Tuning a nanobody against a bacterial plasmid stabilization protein

The target is a bacterial plasmid stabilization protein, or possibly one domain of it. The site spans a strand near its N-terminus, neighboring helices and nearby loops. The binder is a nanobody (VHH). All structures and binding effects here are predicted by computation, and none is measured in a laboratory.

Target sequence: MPGTYRVLTTPAFEREFRKLVRKNPEIKNYLEQTVEIIETDPQNVTRSHDIKQLKDVKPGDGQFRLRKGDWRFRYDVSGRDVVLHSFRHRREAYR

Starting nanobody: EVQLVESGGGLVQPGGSLRLSCVGSGRTSSILSAGWYRQAPGQEPEFLARIWQYGLTIYADSVKGRFTISRDLAKSTVYLQMDYLKPEDTAVYYCNAVVKGEPPPAWGQGTQVTVSS

Backbone model:
């Protein structure tokens, strides 16, 4: 049964998001949807979310990736905390 | 050991506005985020808005465009500006704070908002 997690951010995540939302207003809705998902099932135990645990990623560098449209959110899970680290457009994620 | 007290509720006509306040005391420097919820009798609590440590905000679809969360760090206070109020907004409004190293979140006692003609 999924538990409840506390969703946290970093200064870098908040700064990057504010910069990008001005030109990409749809990402505001994606953030809201993402927070709802990762508050309850950040490790995708239900297997109902577009979440992948990335191999070869250090704790603190965003071991999990959640996809929403053309955007990717990276976060880590530690105990009851989920820390949003970054997000990127899929084109920027491959460059 | 964070205490929260809500205020600003009351009776207002449909289409009116209210500003709710959530004043924190105690270890307020340890607050990582704050949020607003509401609960009508016989209903489950409903998330409304949240503001994180560095100013990022999110809103529930039901209040987006009508409600605005904000804060004054010097006063350790979080606000909910509520505009274009409808009878469906009638509820007890609660704030909470996620506090570093302290699950569960701290909660206030609630403030009643009644929207009626």
């Amino acid at each position: 049964m999924p538990g409840t997690y506390r969703v946290l951010t970093t200064p870098a995540f908040e700064r990057e998001f504010r910069k990008l939302v001005r030109k990409n207003p749809e990402i505001k809705n994606y953030l809201e949807q993402t927070v709802e998902i990762i508050e309850t099932d950040p490790q995708n135990v239900t297997r109902s979310h577009d979440i992948k645990q990335l191999k070869d990623v250090k704790p603190g560098d965003g071991q999990f990736r959640l996809r929403k449209g053309d955007w990717r959110f990276r976060y880590d899970v530690s105990g009851r905390d989920v820390v949003l680290h970054s997000f990127r457009h899929r084109r920027e994620a491959y460059r | 050991e964070v205490q929260l007290v809500e205020s600003g509720g009351g009776l207002v006509q449909p289409g009116g506005s209210l500003r709710l306040s959530c004043v924190g005391s105690g270890r307020t420097s340890s607050i990582l985020s704050a949020g607003w919820y509401r609960q009508a009798p016989g209903q489950e609590p409903e998330f409304l808005a949240r503001i994180w440590q560095y100013g990022l905000t999110i809103y529930a679809d039901s209040v987006k465009g009508r409600f605005t969360i904000s804060r004054d760090l010097a006063k350790s206070t979080v606000y909910l500006q509520m505009d274009y109020l409808k009878p469906e907004d009638t509820a007890v409004y609660y704030c909470n704070a996620v506090v570093k190293g302290e699950p569960p979140p701290a909660w206030g006692q609630g403030t009643q908002v009644t929207v009626s003609s």

Numbering is sequential along each chain, rather than by an antibody scheme. On the target, the strand runs from Arg6 to Thr9, and the helices present Glu14, Phe17, Arg18, Lys28, Leu31, Glu32 and Val35. The starting nanobody meets the strand with all three CDR loops and the helices mainly with CDR2. Each step makes substitutions in the running best, initially the starting nanobody, and is compared with it.

1. What happens with L32I/Y54A, in CDR1 and CDR2? Result: The pair is strongly disfavored by the calculation and is dropped. Binder Leu32 originally rests against target Leu8, while Tyr54 covers target Thr10, Pro11 and Glu14 and hydrogen-bonds through its backbone to target Glu14 and Arg18. The variant cannot be placed reliably. Losing the broad ring is a plausible cause, but isoleucine's different branching may contribute.

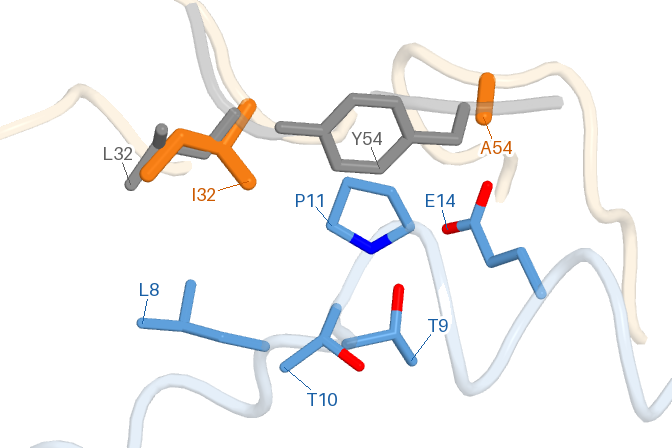
Y54A and L32I near target Leu8, Thr10, Pro11 and Glu14, with old side chains gray, new ones orange and target residues blue. Throughout, dashed lines are the polar contacts of just the one model drawn; a bond that most other predictions lack is treated as absent in the text.

2. How does Y54F/V98L, in CDR2 and CDR3, fare? Result: It is predicted to diminish binding sharply and is not kept. Phenylalanine preserves the ring but lacks the hydroxyl, and leucine lengthens a side chain that lies against target Arg6. No dependable binding geometry emerges, so neither of these seemingly mild changes can be singled out.

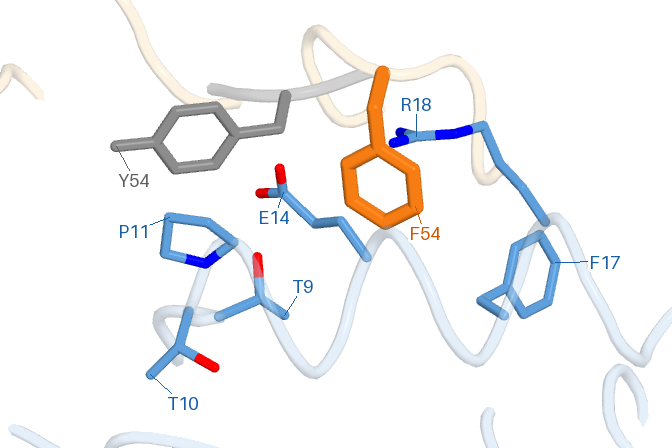
Y54F beside target Thr10, Pro11, Glu14 and Arg18.

3. What does W52L/V99L, in CDR2 and CDR3, do? Result: Predicted binding is improved, and this becomes the running best. Binder Trp52 hydrogen-bonds to the backbone of target Val7 and contacts target Val7, Thr9 and Val35; leucine only grazes target Thr9, Glu14 and Leu31. Position 99 keeps its backbone hydrogen bond to target Arg6. The nanobody shifts: its Gln53 gains a backbone hydrogen bond to target Glu14, its Tyr54 reaches target Thr9 and its Phe47 meets target Glu32. Binder Leu56 leaves target Phe13 and Leu31, and binder Thr57 loses its backbone bond to target Lys28. A smaller residue at 52 may let CDR2 settle around target Glu14, although the two substitutions are not tested separately.

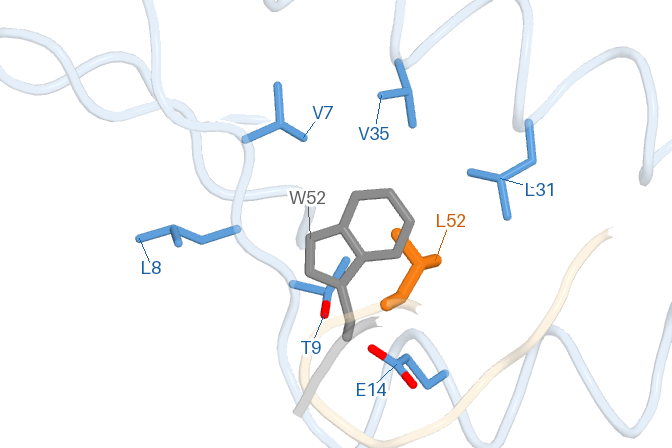
W52L among target Val7, Thr9, Glu14, Leu31 and Val35.

4. What comes of L52S/Y54H, both in CDR2? Result: The pair is computed to be very unfavorable and is discarded. Serine removes the light hydrophobic contact of binder Leu52, and histidine puts a smaller, more polar ring where tyrosine covers target Thr9 through Pro11. The variant's position is uncertain, perhaps because both changes reduce nonpolar surface.

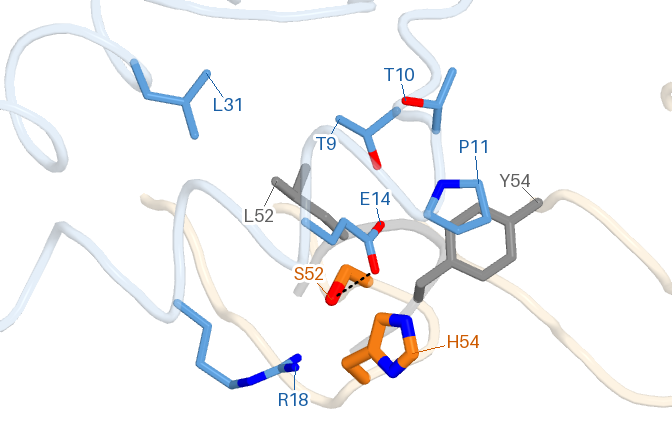
Y54H and L52S near target Thr9, Pro11, Glu14 and Leu31.

5. What is the effect of L32V/Y54F? Result: It is expected to hurt considerably, and the running best stands. Valine shortens the side chain touching target Leu8, and position 54 again loses its hydroxyl. No convincing complex is found. A second setback with phenylalanine suggests that a ring alone may not suffice, though the contacts show no hydrogen bond from the tyrosine hydroxyl to explain why.

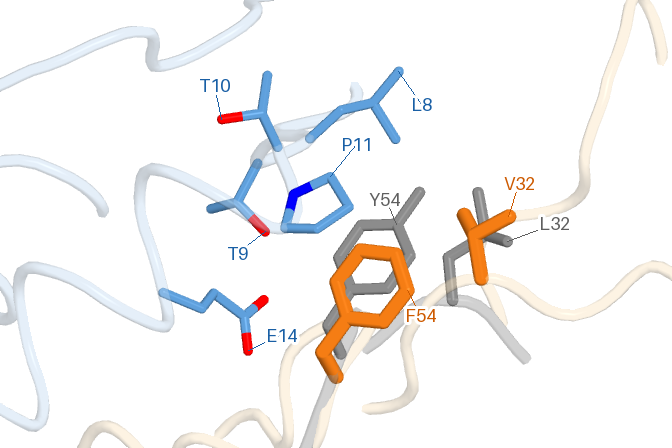
Y54F and L32V beside target Leu8, Thr9, Pro11 and Glu14.

6. How does the calculation treat R50K/Y54N, both in CDR2? Result: Predicted binding is greatly reduced, so neither is retained. Binder Arg50 forms a salt bridge with target Glu32 and leans on target Val35. Lysine keeps the positive charge, whereas asparagine at 54 gives up the aromatic surface. That makes asparagine the likelier cause, but there is no trustworthy structure to check.

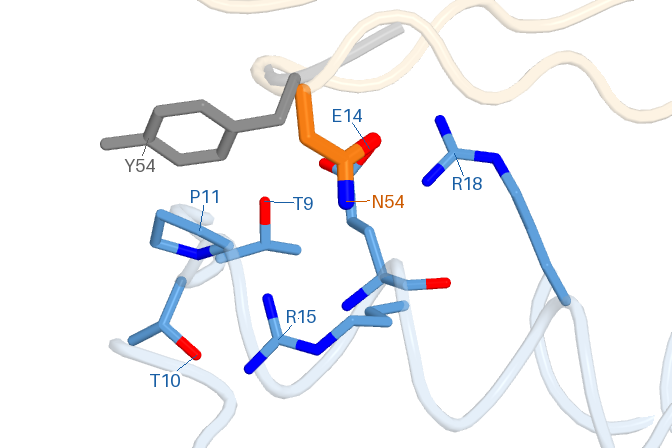
Y54N, overlaid on the earlier design's pose, near target Thr10, Pro11, Glu14 and Arg18.

7. What follows from Y54T/L99N? Result: The calculation strongly disfavors it, and it is set aside. Threonine offers a hydroxyl without tyrosine's reach across target Thr9 to Glu14. Asparagine could in principle keep the backbone bond that binder Leu99 makes to target Arg6, but the variant has no well-defined placement in which to see this.

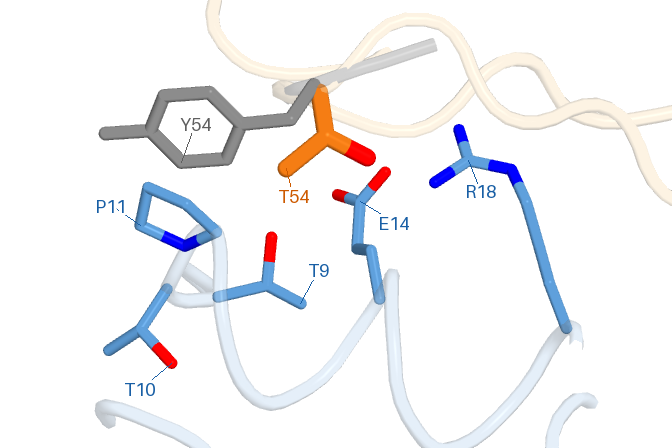
Y54T, superimposed on the earlier design's pose, by target Thr9, Pro11 and Glu14.

8. What about R50K/G101A, in CDR2 and CDR3? Result: Predicted binding is essentially unchanged, and the running best stays. Lysine preserves the salt bridge to target Glu32 but loses the contact with target Val35. Binder Gly101 only brushes target Arg6, whereas Ala101 forms a backbone hydrogen bond to it, as does binder Lys100. Binder Leu52 closes on target Glu14, while Tyr54 loses its backbone bond to target Arg18. Gains and losses may cancel. Lysine's tolerance here points further toward Y54N as the trouble in step 6.

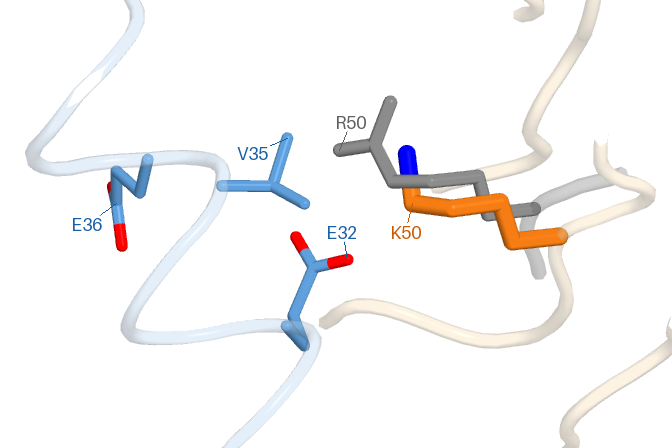
R50K with target Glu32, Val35 and Glu36.

9. How does L52I/G55H, within CDR2, turn out? Result: It is predicted to diminish binding severely and is dropped. Binder Leu52 touches the target lightly, and Gly55 hydrogen-bonds through its backbone to target Glu14. No reliable arrangement is found for the variant. Glycine permits backbone angles that other residues resist, so histidine may strain the loop, though isoleucine could also fit poorly.

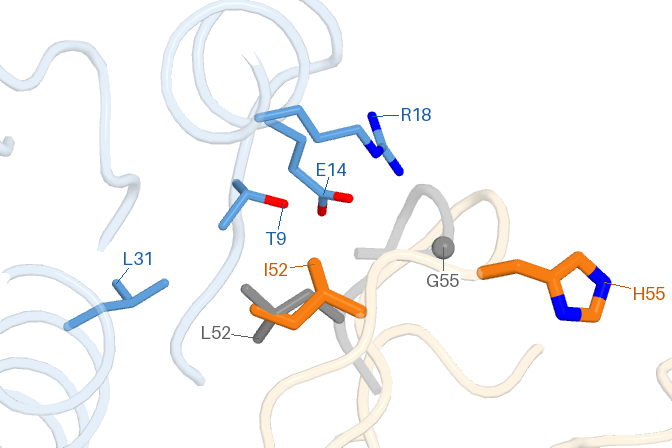
L52I and G55H, laid over the earlier design's pose, near target Thr9, Glu14, Arg18 and Leu31.

10. What does L56I/L99R, in CDR2 and CDR3, bring? Result: The pair is computed to be highly unfavorable and is not adopted. Like leucine, Ile56 contacts target Glu14, Phe17 and Arg18 and keeps the backbone bond to Glu14. Binder Arg99 still bonds to target Arg6. Binder Phe47 leaves target Glu32, while Thr57 and Tyr59 gain backbone bonds to target Lys28 and Glu32, respectively. These contacts do not explain so large a loss; placing a positive charge near target Arg6 is one possibility.

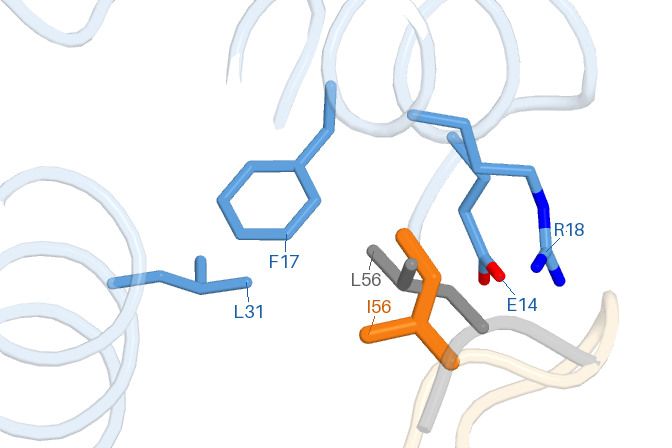
L56I against target Glu14, Phe17, Arg18 and Leu31.

11. What happens with L56V/P105M, in CDR2 and CDR3? Result: The pair is favored by the calculation and becomes the running best. The shorter Val56 keeps leucine's backbone bond to target Glu14 and its contacts with target Glu14, Phe17 and Arg18. Neither proline nor methionine at 105 touches the target consistently. However, binder Leu52 now rests against target Glu14, and binder Pro104 against target Tyr5. Both loops may be seating more closely, but the credit cannot be divided between the substitutions.

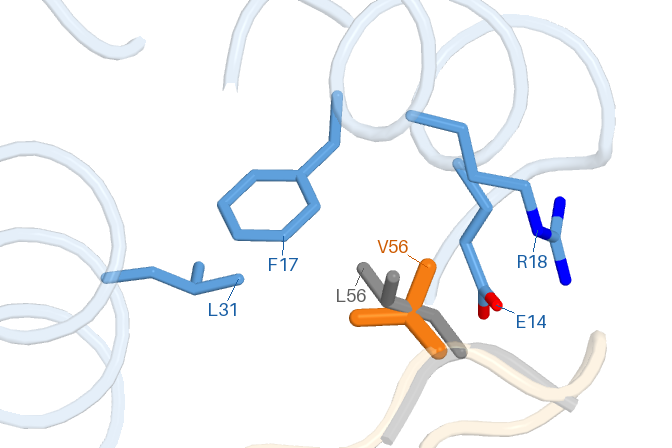
L56V next to target Glu14, Phe17, Arg18 and Leu31.

12. How does R50K/Y54S fare? Result: Predicted binding is heavily reduced, and the pair is discarded. Ser54 keeps the backbone bonds to target Glu14 and Arg18 and adds a side-chain bond to Glu14, but gives up target Thr9, Thr10 and Pro11. The nanobody moves: its Lys50 pairs with target Glu39 instead of Glu32, its Tyr37 also reaches target Glu39, and its Gly55 loses the bond to target Glu14. New polar contacts apparently cannot make up for the ring's coverage.

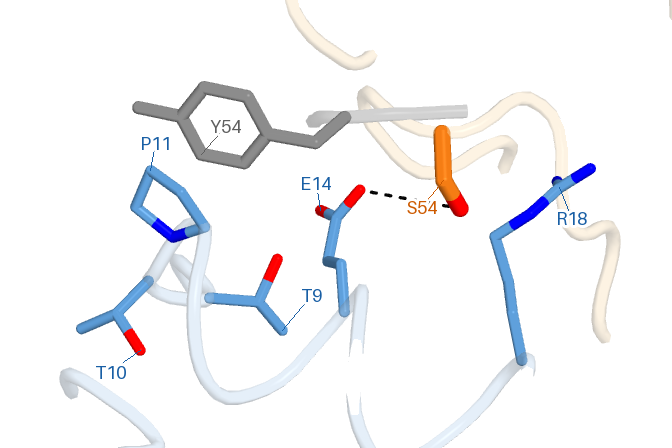
Y54S beside target Thr9, Thr10, Pro11, Glu14 and Arg18.

13. What is the effect of the adjacent CDR2 substitutions Y54H/G55Y? Result: They are expected to hurt badly and are not carried forward. Both original residues direct backbone hydrogen bonds at target Glu14. The variant cannot be positioned with confidence, suggesting that a tyrosine one place along does not stand in for Tyr54 and may crowd the loop.

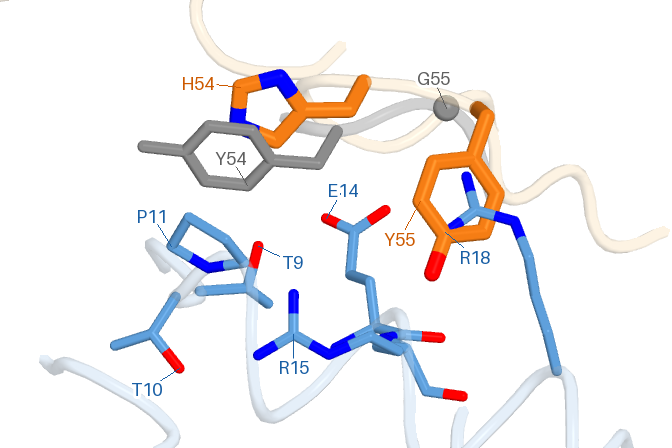
Y54H and G55Y, overlaid on the earlier design's pose, near target Pro11, Glu14, Arg15 and Arg18.

14. What comes of L52K/G101T? Result: The calculation strongly disfavors the pair, leaving the running best in place. Binder Leu52 lies against target Glu14, and Gly101 skims target Arg6. Lysine might seem a natural partner for the glutamate, yet no credible complex results. Partly burying a charge may be costly, or threonine may restrict CDR3.

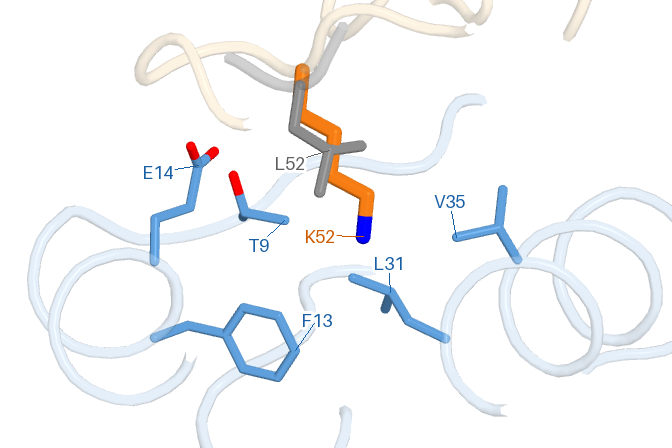
L52K, superimposed on the earlier design's pose, among target Thr9, Phe13, Glu14, Leu31 and Val35.

15. What does L32N/V56S do? Result: It is predicted to diminish binding substantially and is dropped. Binder Asn32 still touches target Leu8. Ser56 keeps the backbone bond and the contact with target Phe17, and trades valine's packing against target Glu14 and Arg18 for hydrogen bonds. Binder Tyr37 gains a bond to target Glu32, while Tyr54 loses its bond to target Arg18. Polar groups are probably poor partners for target Leu8 and Phe17, and exposed hydrogen bonds must compete with water.

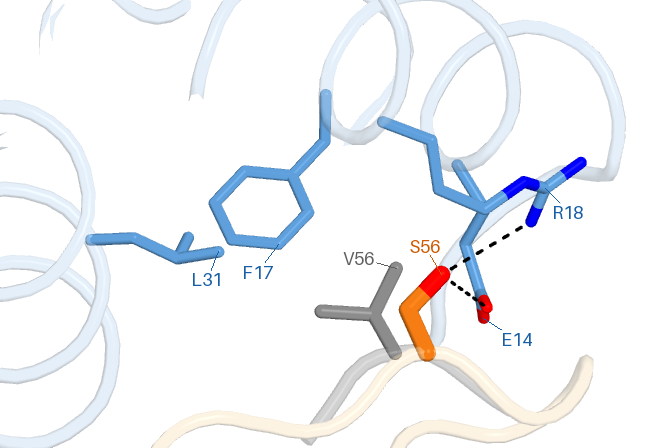
V56S with target Glu14, Phe17, Arg18 and Leu31.

16. How does Y54F/I58K, within CDR2, turn out? Result: It is computed to be very unfavorable and is not kept. Binder Ile58 sits against target Lys28 and Leu31, so lysine would bring a charge next to a like charge and a hydrophobic side chain. The variant's placement is unresolved, and since phenylalanine at 54 accompanies earlier losses too, either change could be responsible.

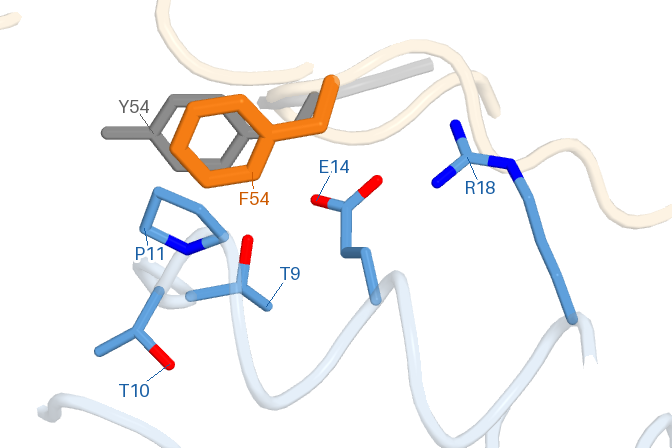
Y54F, laid over the earlier design's pose, near target Thr9, Pro11, Glu14 and Arg18.

17. What about G55V/I58L, also within CDR2? Result: Predicted binding is reduced, and the pair is set aside. Val55 keeps the backbone bond to target Glu14 and adds contact with target Arg18. Leu58 stays on target Leu31 but exchanges target Lys28 for Phe17 and Glu32. Meanwhile, binder Tyr54 loses its contact with target Thr9 and its bond to target Arg18, so the new packing may come at that residue's expense.

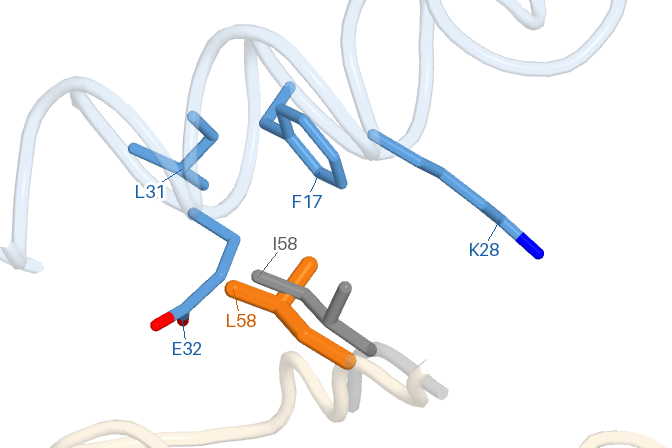
I58L among target Phe17, Lys28, Leu31 and Glu32.

18. What follows from G101Y/E102P, both in CDR3? Result: The pair is expected to hurt and is discarded. Binder Gly101 grazes target Arg6 and Glu102 bonds to it through the backbone; neither replacement holds a lasting contact. Proline's rigidity may reshape the loop. Binder Thr57, Ile58 and Tyr59 gain helix contacts, but the salt bridge from binder Arg50 to target Glu32 disappears, as does the contact of binder Leu52 with target Glu14.

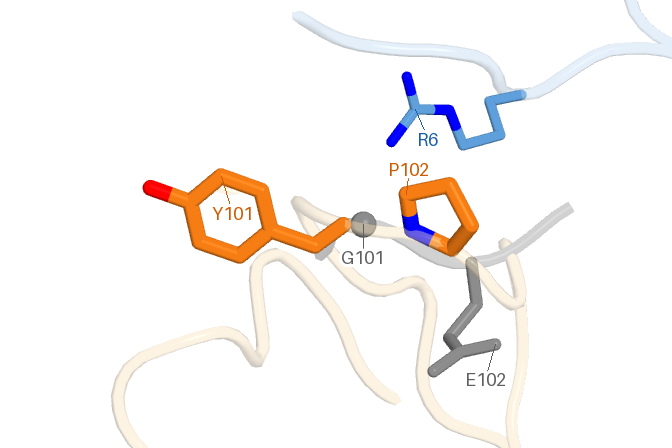
G101Y and E102P near target Arg6.

19. How does V98M/L99M, both in CDR3, fare? Result: It is disfavored by the calculation, and the running best stands. Binder Met98 extends valine's contact with target Arg6 to Val7 and Leu8, but Met99 loses the backbone hydrogen bond and only brushes target Arg6. Broader packing apparently does not repay that loss.

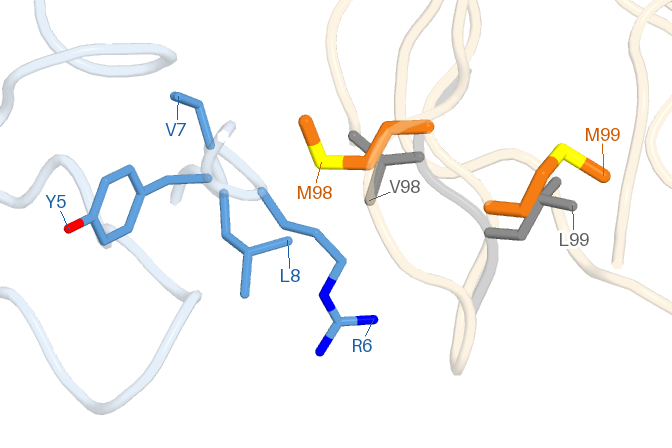
V98M and L99M along target Tyr5, Arg6, Val7 and Leu8.

The best design overall comes from step 11 and carries W52L/L56V/V99L/P105M. Its predicted binding is improved over the start, and its interface is modelled with confidence.

Final nanobody: EVQLVESGGGLVQPGGSLRLSCVGSGRTSSILSAGWYRQAPGQEPEFLARILQYGVTIYADSVKGRFTISRDLAKSTVYLQMDYLKPEDTAVYYCNAVLKGEPPMAWGQGTQVTVSS

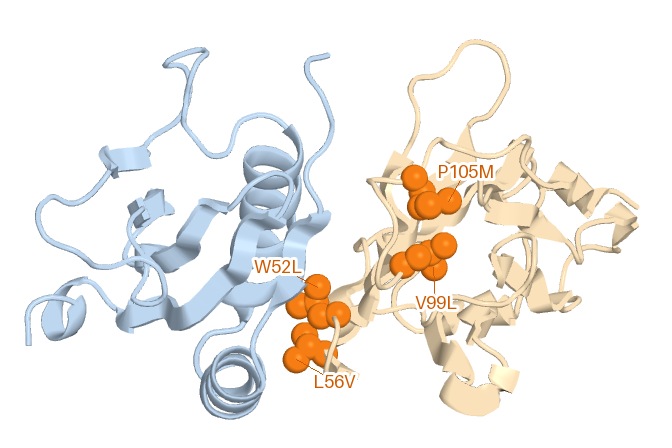
The whole final complex, with the target pale blue, the binder pale orange and the side chains that differ from the start as orange spheres.

What does this target want from a binder? The predictions favor a CDR2 whose backbone, from position 53 to 56, hydrogen-bonds to target Glu14. They favor tyrosine at 54, covering target Thr9 through Pro11, and glycine at 55. Every variant replacing either is disfavored, although each also carries a second substitution. Around these, they favor modest hydrophobic side chains on the binder: Leu32 against target Leu8, Leu52 against target Glu14, Val56 against target Phe17 and Arg18, and Ile58 against target Lys28 and Leu31. A positive charge at 50 suits target Glu32, with lysine tolerated in one pairing.

In CDR3, the predictions favor backbone hydrogen bonds from Leu99 and Glu102 to target Arg6, supported by Val98 against the same arginine and Pro104 against target Thr4, Tyr5, Arg6 and Arg80. They weigh against polar or charged replacements at the hydrophobic positions, bulk at 55 or 101, and extra contacts gained at the cost of the backbone bonds to target Glu14, Arg18 and Arg6.